Changes to a nanobody directed at an EfeO-type cupredoxin-like domain

A loop phenylalanine, contacted by four side chains of the starting binder, was the most distinctive residue of this site. Near it lay a valine, a second phenylalanine and several charged residues. The target was an EfeO-type cupredoxin-like domain-containing protein from Pseudoalteromonas, possibly a single domain of it, and the binder was a 113-residue nanobody. All structures were predicted, and every effect described here reflects a computed assessment of the interface rather than a measurement.

Target sequence: MYFCMLFGMFTSVKAAATDSVTIVLKNHLFIPAQVEVPAGKKIRLIIDNQDDTAEEFDSFDLNREKVLFPKRKSIIYIGPLSVGEYRFFGEFSPNTAQGVVIVKEITDAAQ

Starting nanobody sequence: DVQLVESGGGLVQPGGSLRLSCAASESIEGIRLLAWYRQGPGEQRELVAVIMSSGSTDYADSVKGRFTISRDNAKNMVYLLMSNLRPEDTAVYYCNRGNKGPWGQGTQVTVSS

The two are predicted to dock like this:
């Protein structure tokens, strides 16, 4: 018997091809406020500041600071990271501009 | 608290240059982000330039290519070299660490013929 090789419809887990995650900053909110990324990979966070005001992406957990100029996309590289939750916030709007990067193990999609 | 005192403003003709200085009361070596802001008459304070402790810099689109921010950790100084100045650059210029109070008095830059 039997091992049925699981042949999943997860056609490609390609962290490299999608090593970018986009977060919109609008009305002093990060959208989405939670993003999932694979563990052990270098990830490009693209922060699209759609507000007319500057913000500062700040994260002690990620050890990152970057000023987000108005109406501009900014790139922040993170990782490789171990499994866990990595909080970030907007220094100029800390009560509203909050978020978290959730790092999960790479799942081997049915390949 | 680190006190930041701006100086070097003045009256200049369009196309001219000025260098603003920002003197810190304490060492800036441990400060990861230092910035220049400006506020024109009746306008909100806007971010102009930033410099990280790594030396990395960034600028508002309106001043990119014309302004240069620098820092001298040994002298506890931040500078803004402004060139090819335009009337719309007229403002009070402030130095700050990441939009955190307290703000200094600023230094007035007036660009007029």
């Amino acid at each position: 018997m039997y091992f049925c090789m699981l042949f999943g419809m997860f056609t490609s887990v390609k962290a490299a091809a999608t090593d970018s995650v986009t977060i919109v900053l609008k009305n002093h909110l990060f959208i989405p406020a939670q993003v999932e990324v694979p563990a052990g990979k270098k990830i490009r966070l693209i922060i699209d500041n759609q507000d007319d005001t500057a913000e500062e992406f700040d994260s002690f957990d990620l050890n990152r600071e970057k000023v987000l100029f108005p109406k501009r996309k900014s790139i922040i590289y993170i990782g490789p990271l171990s499994v866990g939750e990595y909080r970030f916030f907007g220094e100029f709007s800390p009560n509203t501009a909050q978020g978290v990067v959730i790092v999960k193990e790479i799942t081997d999609a049915a390949q | 608290d680190v006190q930041l005192v701006e100086s070097g403003g003045g009256l200049v003709q369009p196309g001219g240059s000025l260098r603003l200085s920002c003197a810190a009361s304490e060492s800036i070596e441990g400060i990861r982000l230092l910035a220049w802001y400006r506020q024109g008459p009746g306008e909100q304070r806007e971010l102009v330039a930033v410099i990280m402790s790594s030396g990395s810099t960034d600028y508002a689109d309106s001043v990119k290519g014309r302004f240069t921010i620098s820092r001298d950790n040994a002298k506890n100084m931040v500078y803004l070299l402004m060139s090819n100045l335009r009337p719309e650059d007229t403002a009070v210029y402030y130095c700050n660490r990441g939009n955190k109070g307290p703000w200094g008095q600023g230094t007035q830059v007036t660009v007029s013929s």

Residues were numbered sequentially along each chain, without an antibody numbering scheme. Each round was compared with the working design, meaning the best design up to that point.

Round 1 made the change G98K in CDR3 and left predicted affinity about the same. The binder's Gly98 had only grazed target Phe92, whereas the lysine lay against target Glu91 and Phe92 and formed salt bridges with Glu56 and Glu91. The cost of desolvating and ordering a flexible, charged side chain may have offset these contacts. The change was not kept.

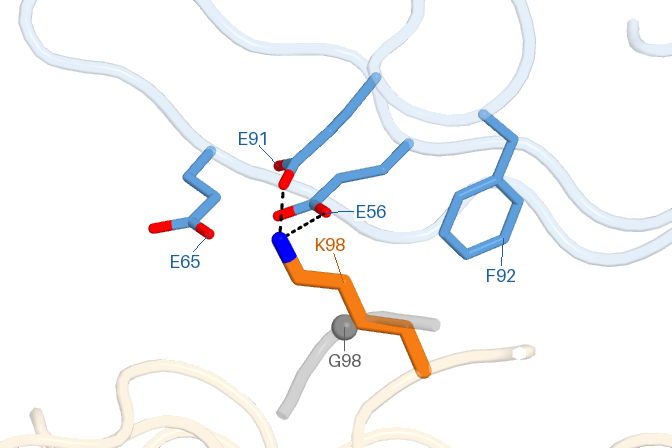
G98K is shown with target Glu56, Glu65, Glu91 and Phe92, with the old residue in gray, the new one in orange and the target residues in blue. Only one of the repeated predictions is pictured each time, with dashes for its possible hydrogen bonds; only those that persist from model to model count as bonds in the text.

In round 2, V50I in CDR2 ranked worse. The binder's Val50 had rested on target Val67 and Phe69, and the isoleucine variant could not be placed with confidence. Isoleucine is just one carbon larger, so this hydrophobic contact may have had little room to spare.

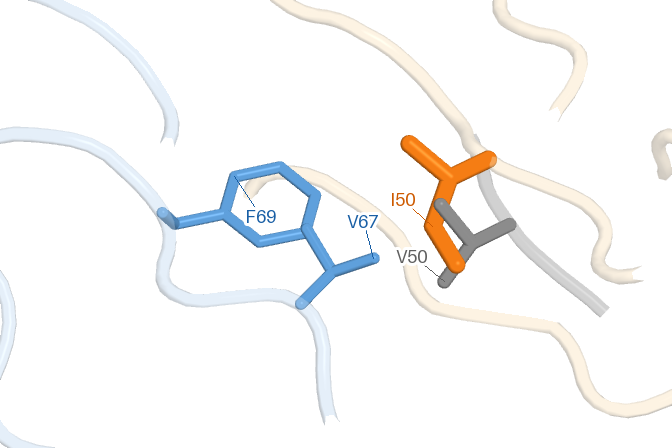
V50I is shown beside target Val67 and Phe69.

Round 3 combined V50M, D58V and N99V, and the modelled interaction got weaker. In the working design, Val50 met target Val67 and Phe69, Asp58 touched target Phe69 and formed a salt bridge with Arg72, and Asn99 in CDR3 leaned on target Phe92. The variant had no reliable pose, and the loss could not be assigned to any one change.

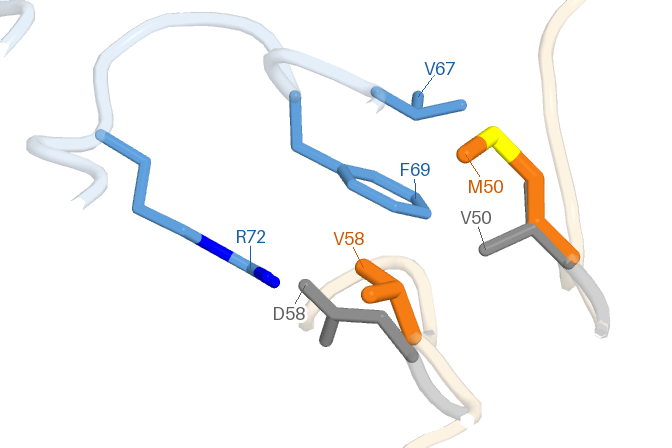
V50M and D58V are shown in an overlay with target Val67, Phe69 and Arg72.

D58L, the CDR2 change of round 4, was predicted to diminish binding. Leucine could not reproduce the aspartate's salt bridge to target Arg72, and its own contacts were uncertain. The position may need a polar group even though it borders the ring of target Phe69.

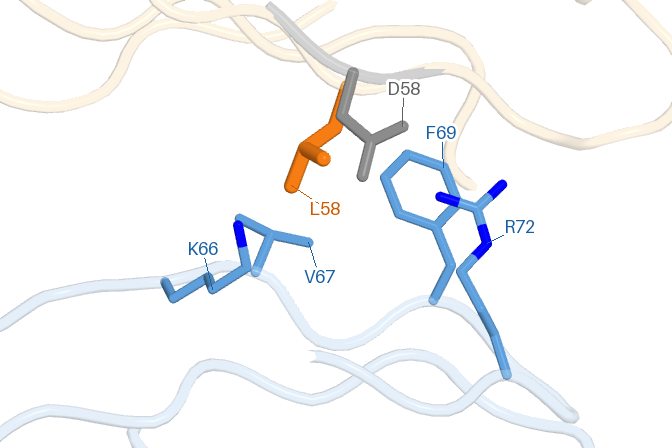
D58L is shown in an overlay with target Lys66, Val67, Phe69 and Arg72.

Round 5 introduced Y59H in CDR2, which ranked about level with the working design and was not retained. The binder's Tyr59 had made a backbone hydrogen bond to target Arg72. Such a bond need not depend on the side chain, although the variant's pose was too uncertain to show whether it survived.

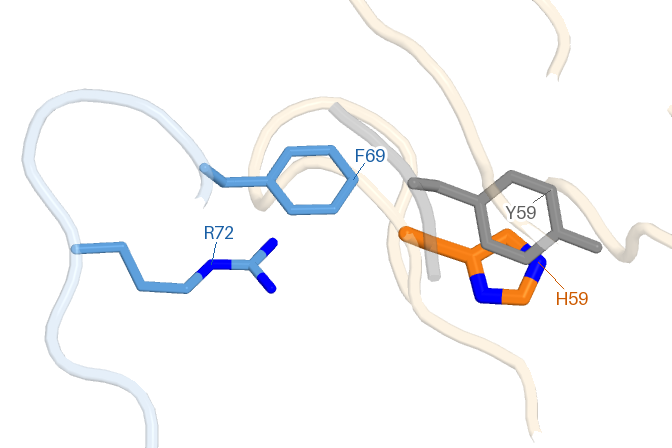
Y59H is shown with target Phe69 and Arg72.

In round 6, G98V made the modelled interaction much stronger and entered the working design. Where glycine had scarcely reached target Phe92, valine packed against it. Elsewhere in the binder, Leu33 gained contact with the same phenylalanine, Met52 reached target Lys66, and Asn99 formed a hydrogen bond to the backbone of target Ala54. Lysine at position 98 had also touched Phe92, without benefit, so the advantage probably came from a compact, uncharged side chain that covered the ring and perhaps steadied CDR3.

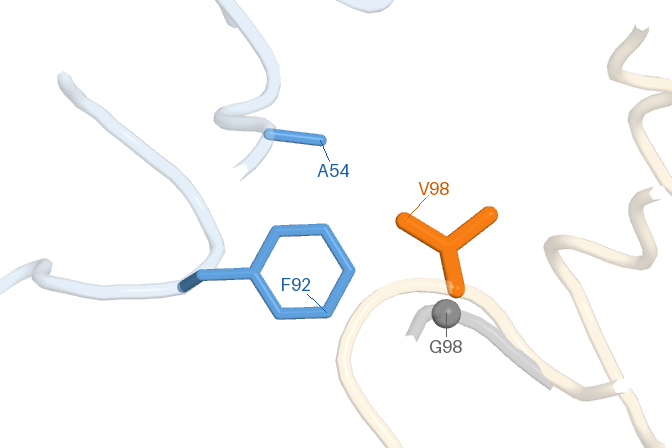
G98V is shown in an overlay with target Ala54 and Phe92.

Round 7 tested N99Y, and predicted affinity was far lower. The binder's Asn99 had sat against target Ala54 and Phe92 while hydrogen bonding to the Ala54 backbone. No dependable pose emerged for the variant, but a tyrosine ring was probably too large to take the place of the small amide.

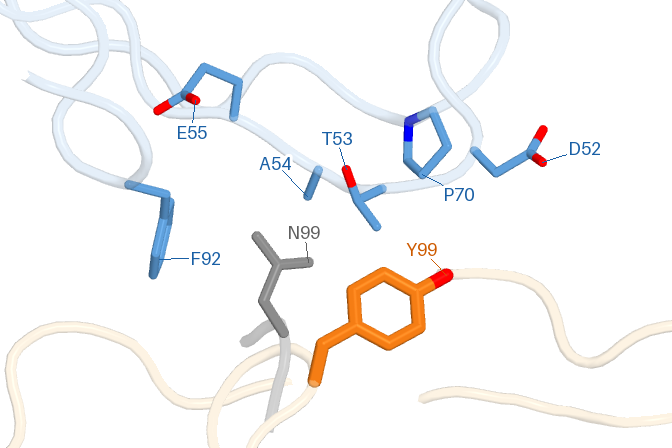
N99Y is shown in an overlay with target Asp52, Thr53, Ala54, Glu55, Pro70 and Phe92.

R32H, D58E and N99M, made together in round 8, ranked far worse. In the working design, Arg32 of CDR1 formed salt bridges with target Glu56, Glu65 and Glu91, Asp58 paired with target Lys66 and Arg72, and Asn99 held the backbone of target Ala54. A mostly neutral histidine would suit the acidic cluster less well, and methionine lacks the hydrogen-bonding amide. With three changes and no trustworthy pose, however, the cause remained open.

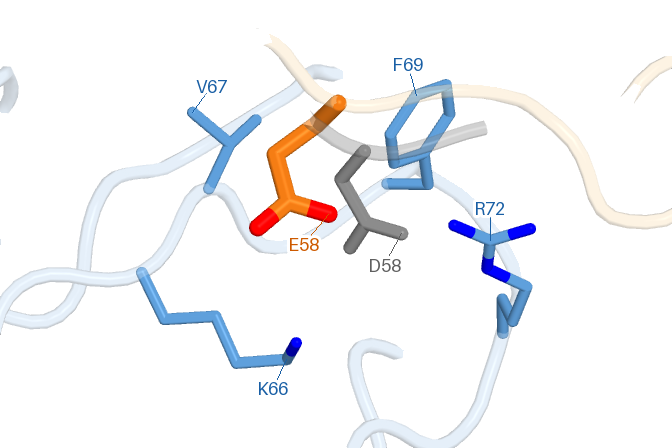
D58E is shown with target Lys66, Val67, Phe69 and Arg72.

Round 9 brought D58Q, which was predicted to boost binding and was carried forward. The aspartate's salt bridges to target Lys66 and Arg72 disappeared, but glutamine kept the contact with target Phe69, packed against Val67 and hydrogen bonded to the Val67 backbone. The binder also lost the contact of Met52 with target Lys66 and the links from Tyr59 and Asp61 to target Arg72. A hydrogen bond to the target strand, which the leucine side chain of round 4 could not offer, apparently outweighed these losses.

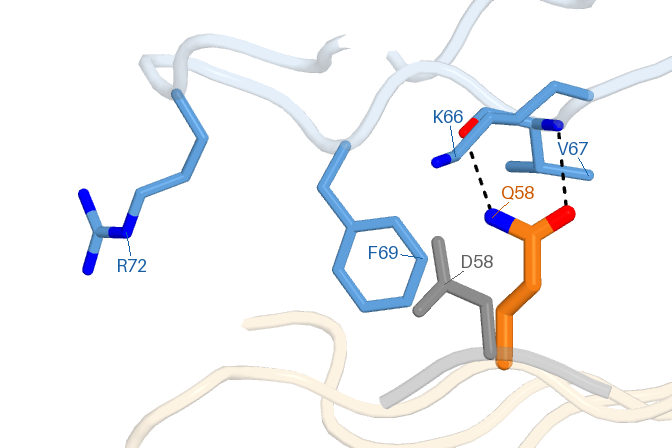
D58Q is shown with target Lys66, Val67, Phe69 and Arg72.

In round 10, the CDR2 changes M52R, G55L and Y59L gave higher predicted affinity, and all three joined the working design. Met52 had simply rested on target Glu65. Arginine kept that contact and added salt bridges to target Glu56 and Glu65, while the binder's Arg32 gave up its own bridge to Glu65. Position 55 had no consistent target contact before or after, and position 59 still only brushed target Phe69. A second positive charge at the acidic cluster was the likeliest explanation, but no variant isolated it.

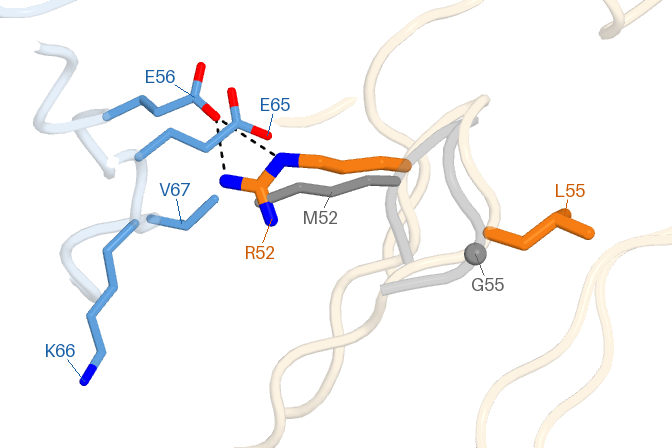
M52R and G55L are shown with target Glu56, Glu65, Lys66 and Val67.

With Q58F in round 11, the modelled interaction got much weaker. The binder's Gln58 had lain along target Lys66, Val67 and Phe69 and bonded to the Val67 backbone. The variant could not be positioned reliably, but a bulky ring with no hydrogen-bonding group seemed a poor match for that strand.

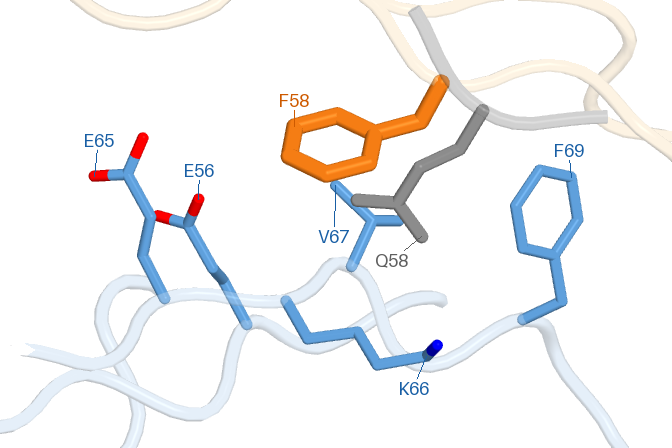
Q58F is shown with target Glu56, Glu65, Lys66, Val67 and Phe69.

Round 12 placed L33Q in CDR1, and the design ranked worse. The binder's Leu33 had spanned target Val67 and Phe92. Glutamine stayed on Phe92 and made hydrogen bonds to target Glu56 and Glu91, but no longer met Val67. In addition, binder Arg32 lost its salt bridge to target Glu56, and binder Val50 lost contact with target Phe69. The new polar bonds seemed not to repay the lost hydrophobic packing, and may have competed with the arginine.

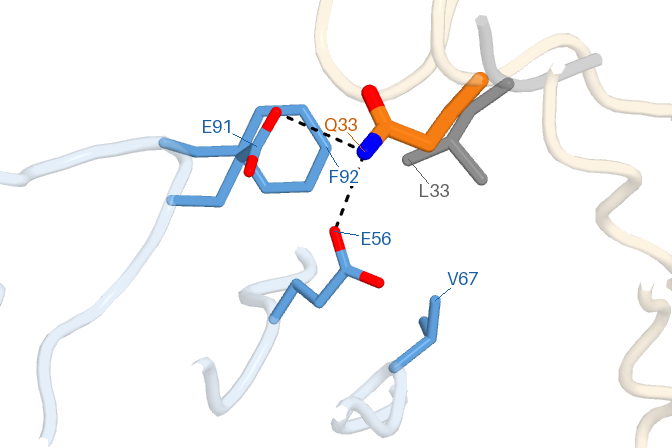
L33Q is shown with target Glu56, Val67, Glu91 and Phe92.

L59M, in round 13, made no appreciable difference to predicted binding, so leucine stayed. Both side chains only skimmed target Phe69. Together with the histidine of round 5, this suggested that the side chain at position 59 mattered little.

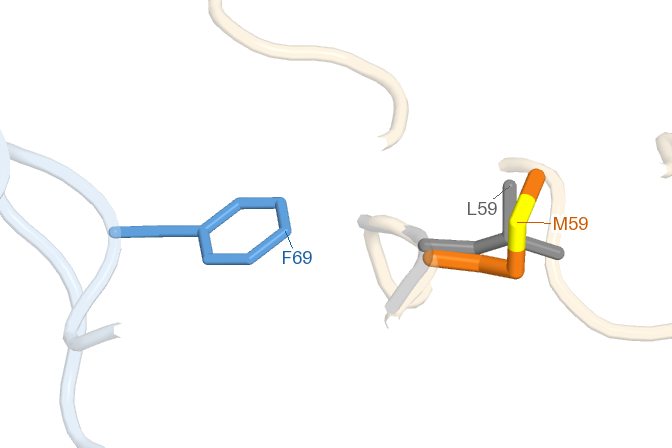
L59M is shown beside target Phe69.

Round 14 tested N99F, which was predicted to diminish binding sharply. Phenylalanine still touched target Phe92 but lost both the packing and the backbone hydrogen bond at target Ala54. Binder Arg32 regained its salt bridge to target Glu65, while binder Val50 parted from target Phe69. As with tyrosine, an aromatic ring appeared unable to replace the asparagine's hold on the target loop.

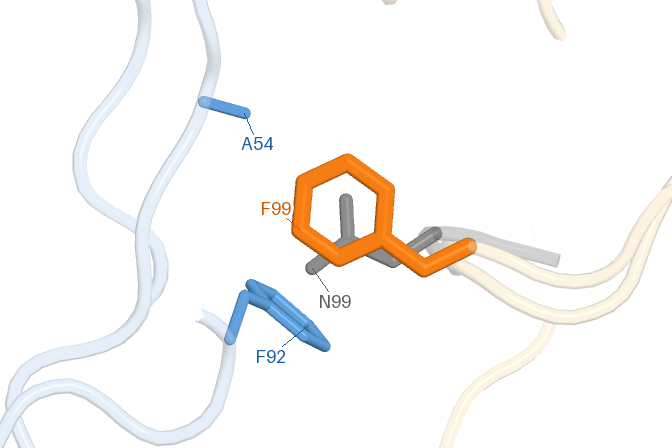
N99F is shown in an overlay with target Ala54 and Phe92.

Round 15 combined L33G, Q58N and N99S, and predicted affinity was much lower. All three shortened an interface side chain: Leu33 had bridged target Val67 and Phe92, while Gln58 and Asn99 had reached the target backbone at Val67 and Ala54, respectively. The replacements may have fallen short of these partners, but the pose was uncertain and their effects could not be separated.

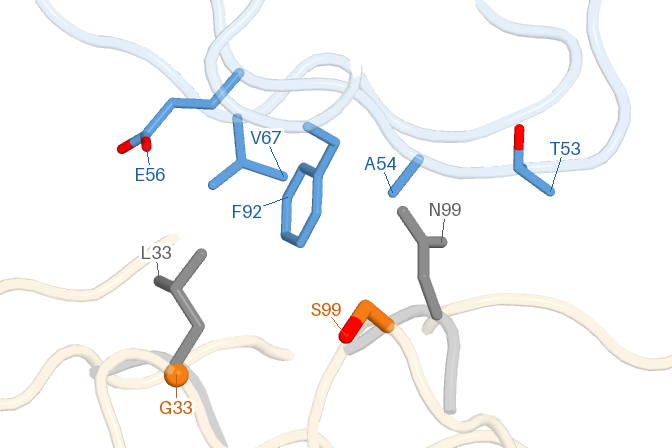
N99S and L33G are shown in an overlay with target Thr53, Ala54, Glu56, Val67 and Phe92.

In round 16, L33V ranked far worse. Valine kept the contact with target Phe92 but not with Val67. Binder Val50 again lost target Phe69, and a new contact between binder Asn99 and target Thr53 did not compensate. Hydrophobic character alone seemed insufficient at position 33, where the length and shape of leucine probably also counted.

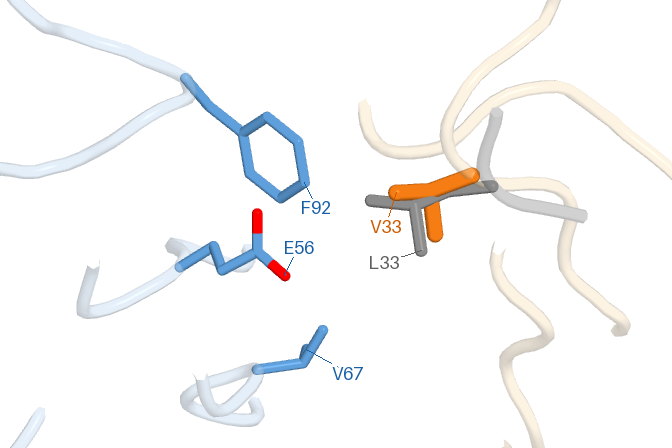
L33V is shown with target Glu56, Val67 and Phe92.

The best design overall was that of round 10, which carried M52R, G55L, D58Q, Y59L and G98V. It ranked far better than the starting nanobody, and its interface was predicted with confidence.

Final nanobody sequence: DVQLVESGGGLVQPGGSLRLSCAASESIEGIRLLAWYRQGPGEQRELVAVIRSSLSTQLADSVKGRFTISRDNAKNMVYLLMSNLRPEDTAVYYCNRVNKGPWGQGTQVTVSS

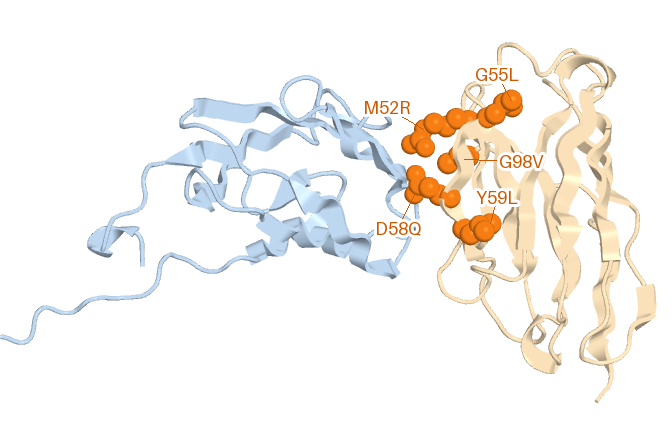
The whole final complex is shown with the target in pale blue, the binder in pale orange and the side chains that differ from the start as orange spheres.

The predictions favored a binder that covered target Val67, Phe69 and Phe92 with closely fitting aliphatic side chains: valine at 98 against Phe92, leucine at 33 between Val67 and Phe92, and valine at 50 against Val67 and Phe69. Around this core they favored amides that reached the target backbone, with Gln58 bonding to target Val67 and Asn99 to target Ala54. Binder arginines at 32 and 52 matched the acidic cluster of target Glu56, Glu65 and Glu91, although neither position was changed alone. In the framework, Leu47 and Ala60 further covered target Phe69 and Glu46 paired with target Arg72, while position 59 in CDR2 appeared tolerant. The choices to avoid, according to the predictions, were aromatic rings at 99, leucine or phenylalanine at 58, a shorter or polar side chain at 33, and added bulk at 50.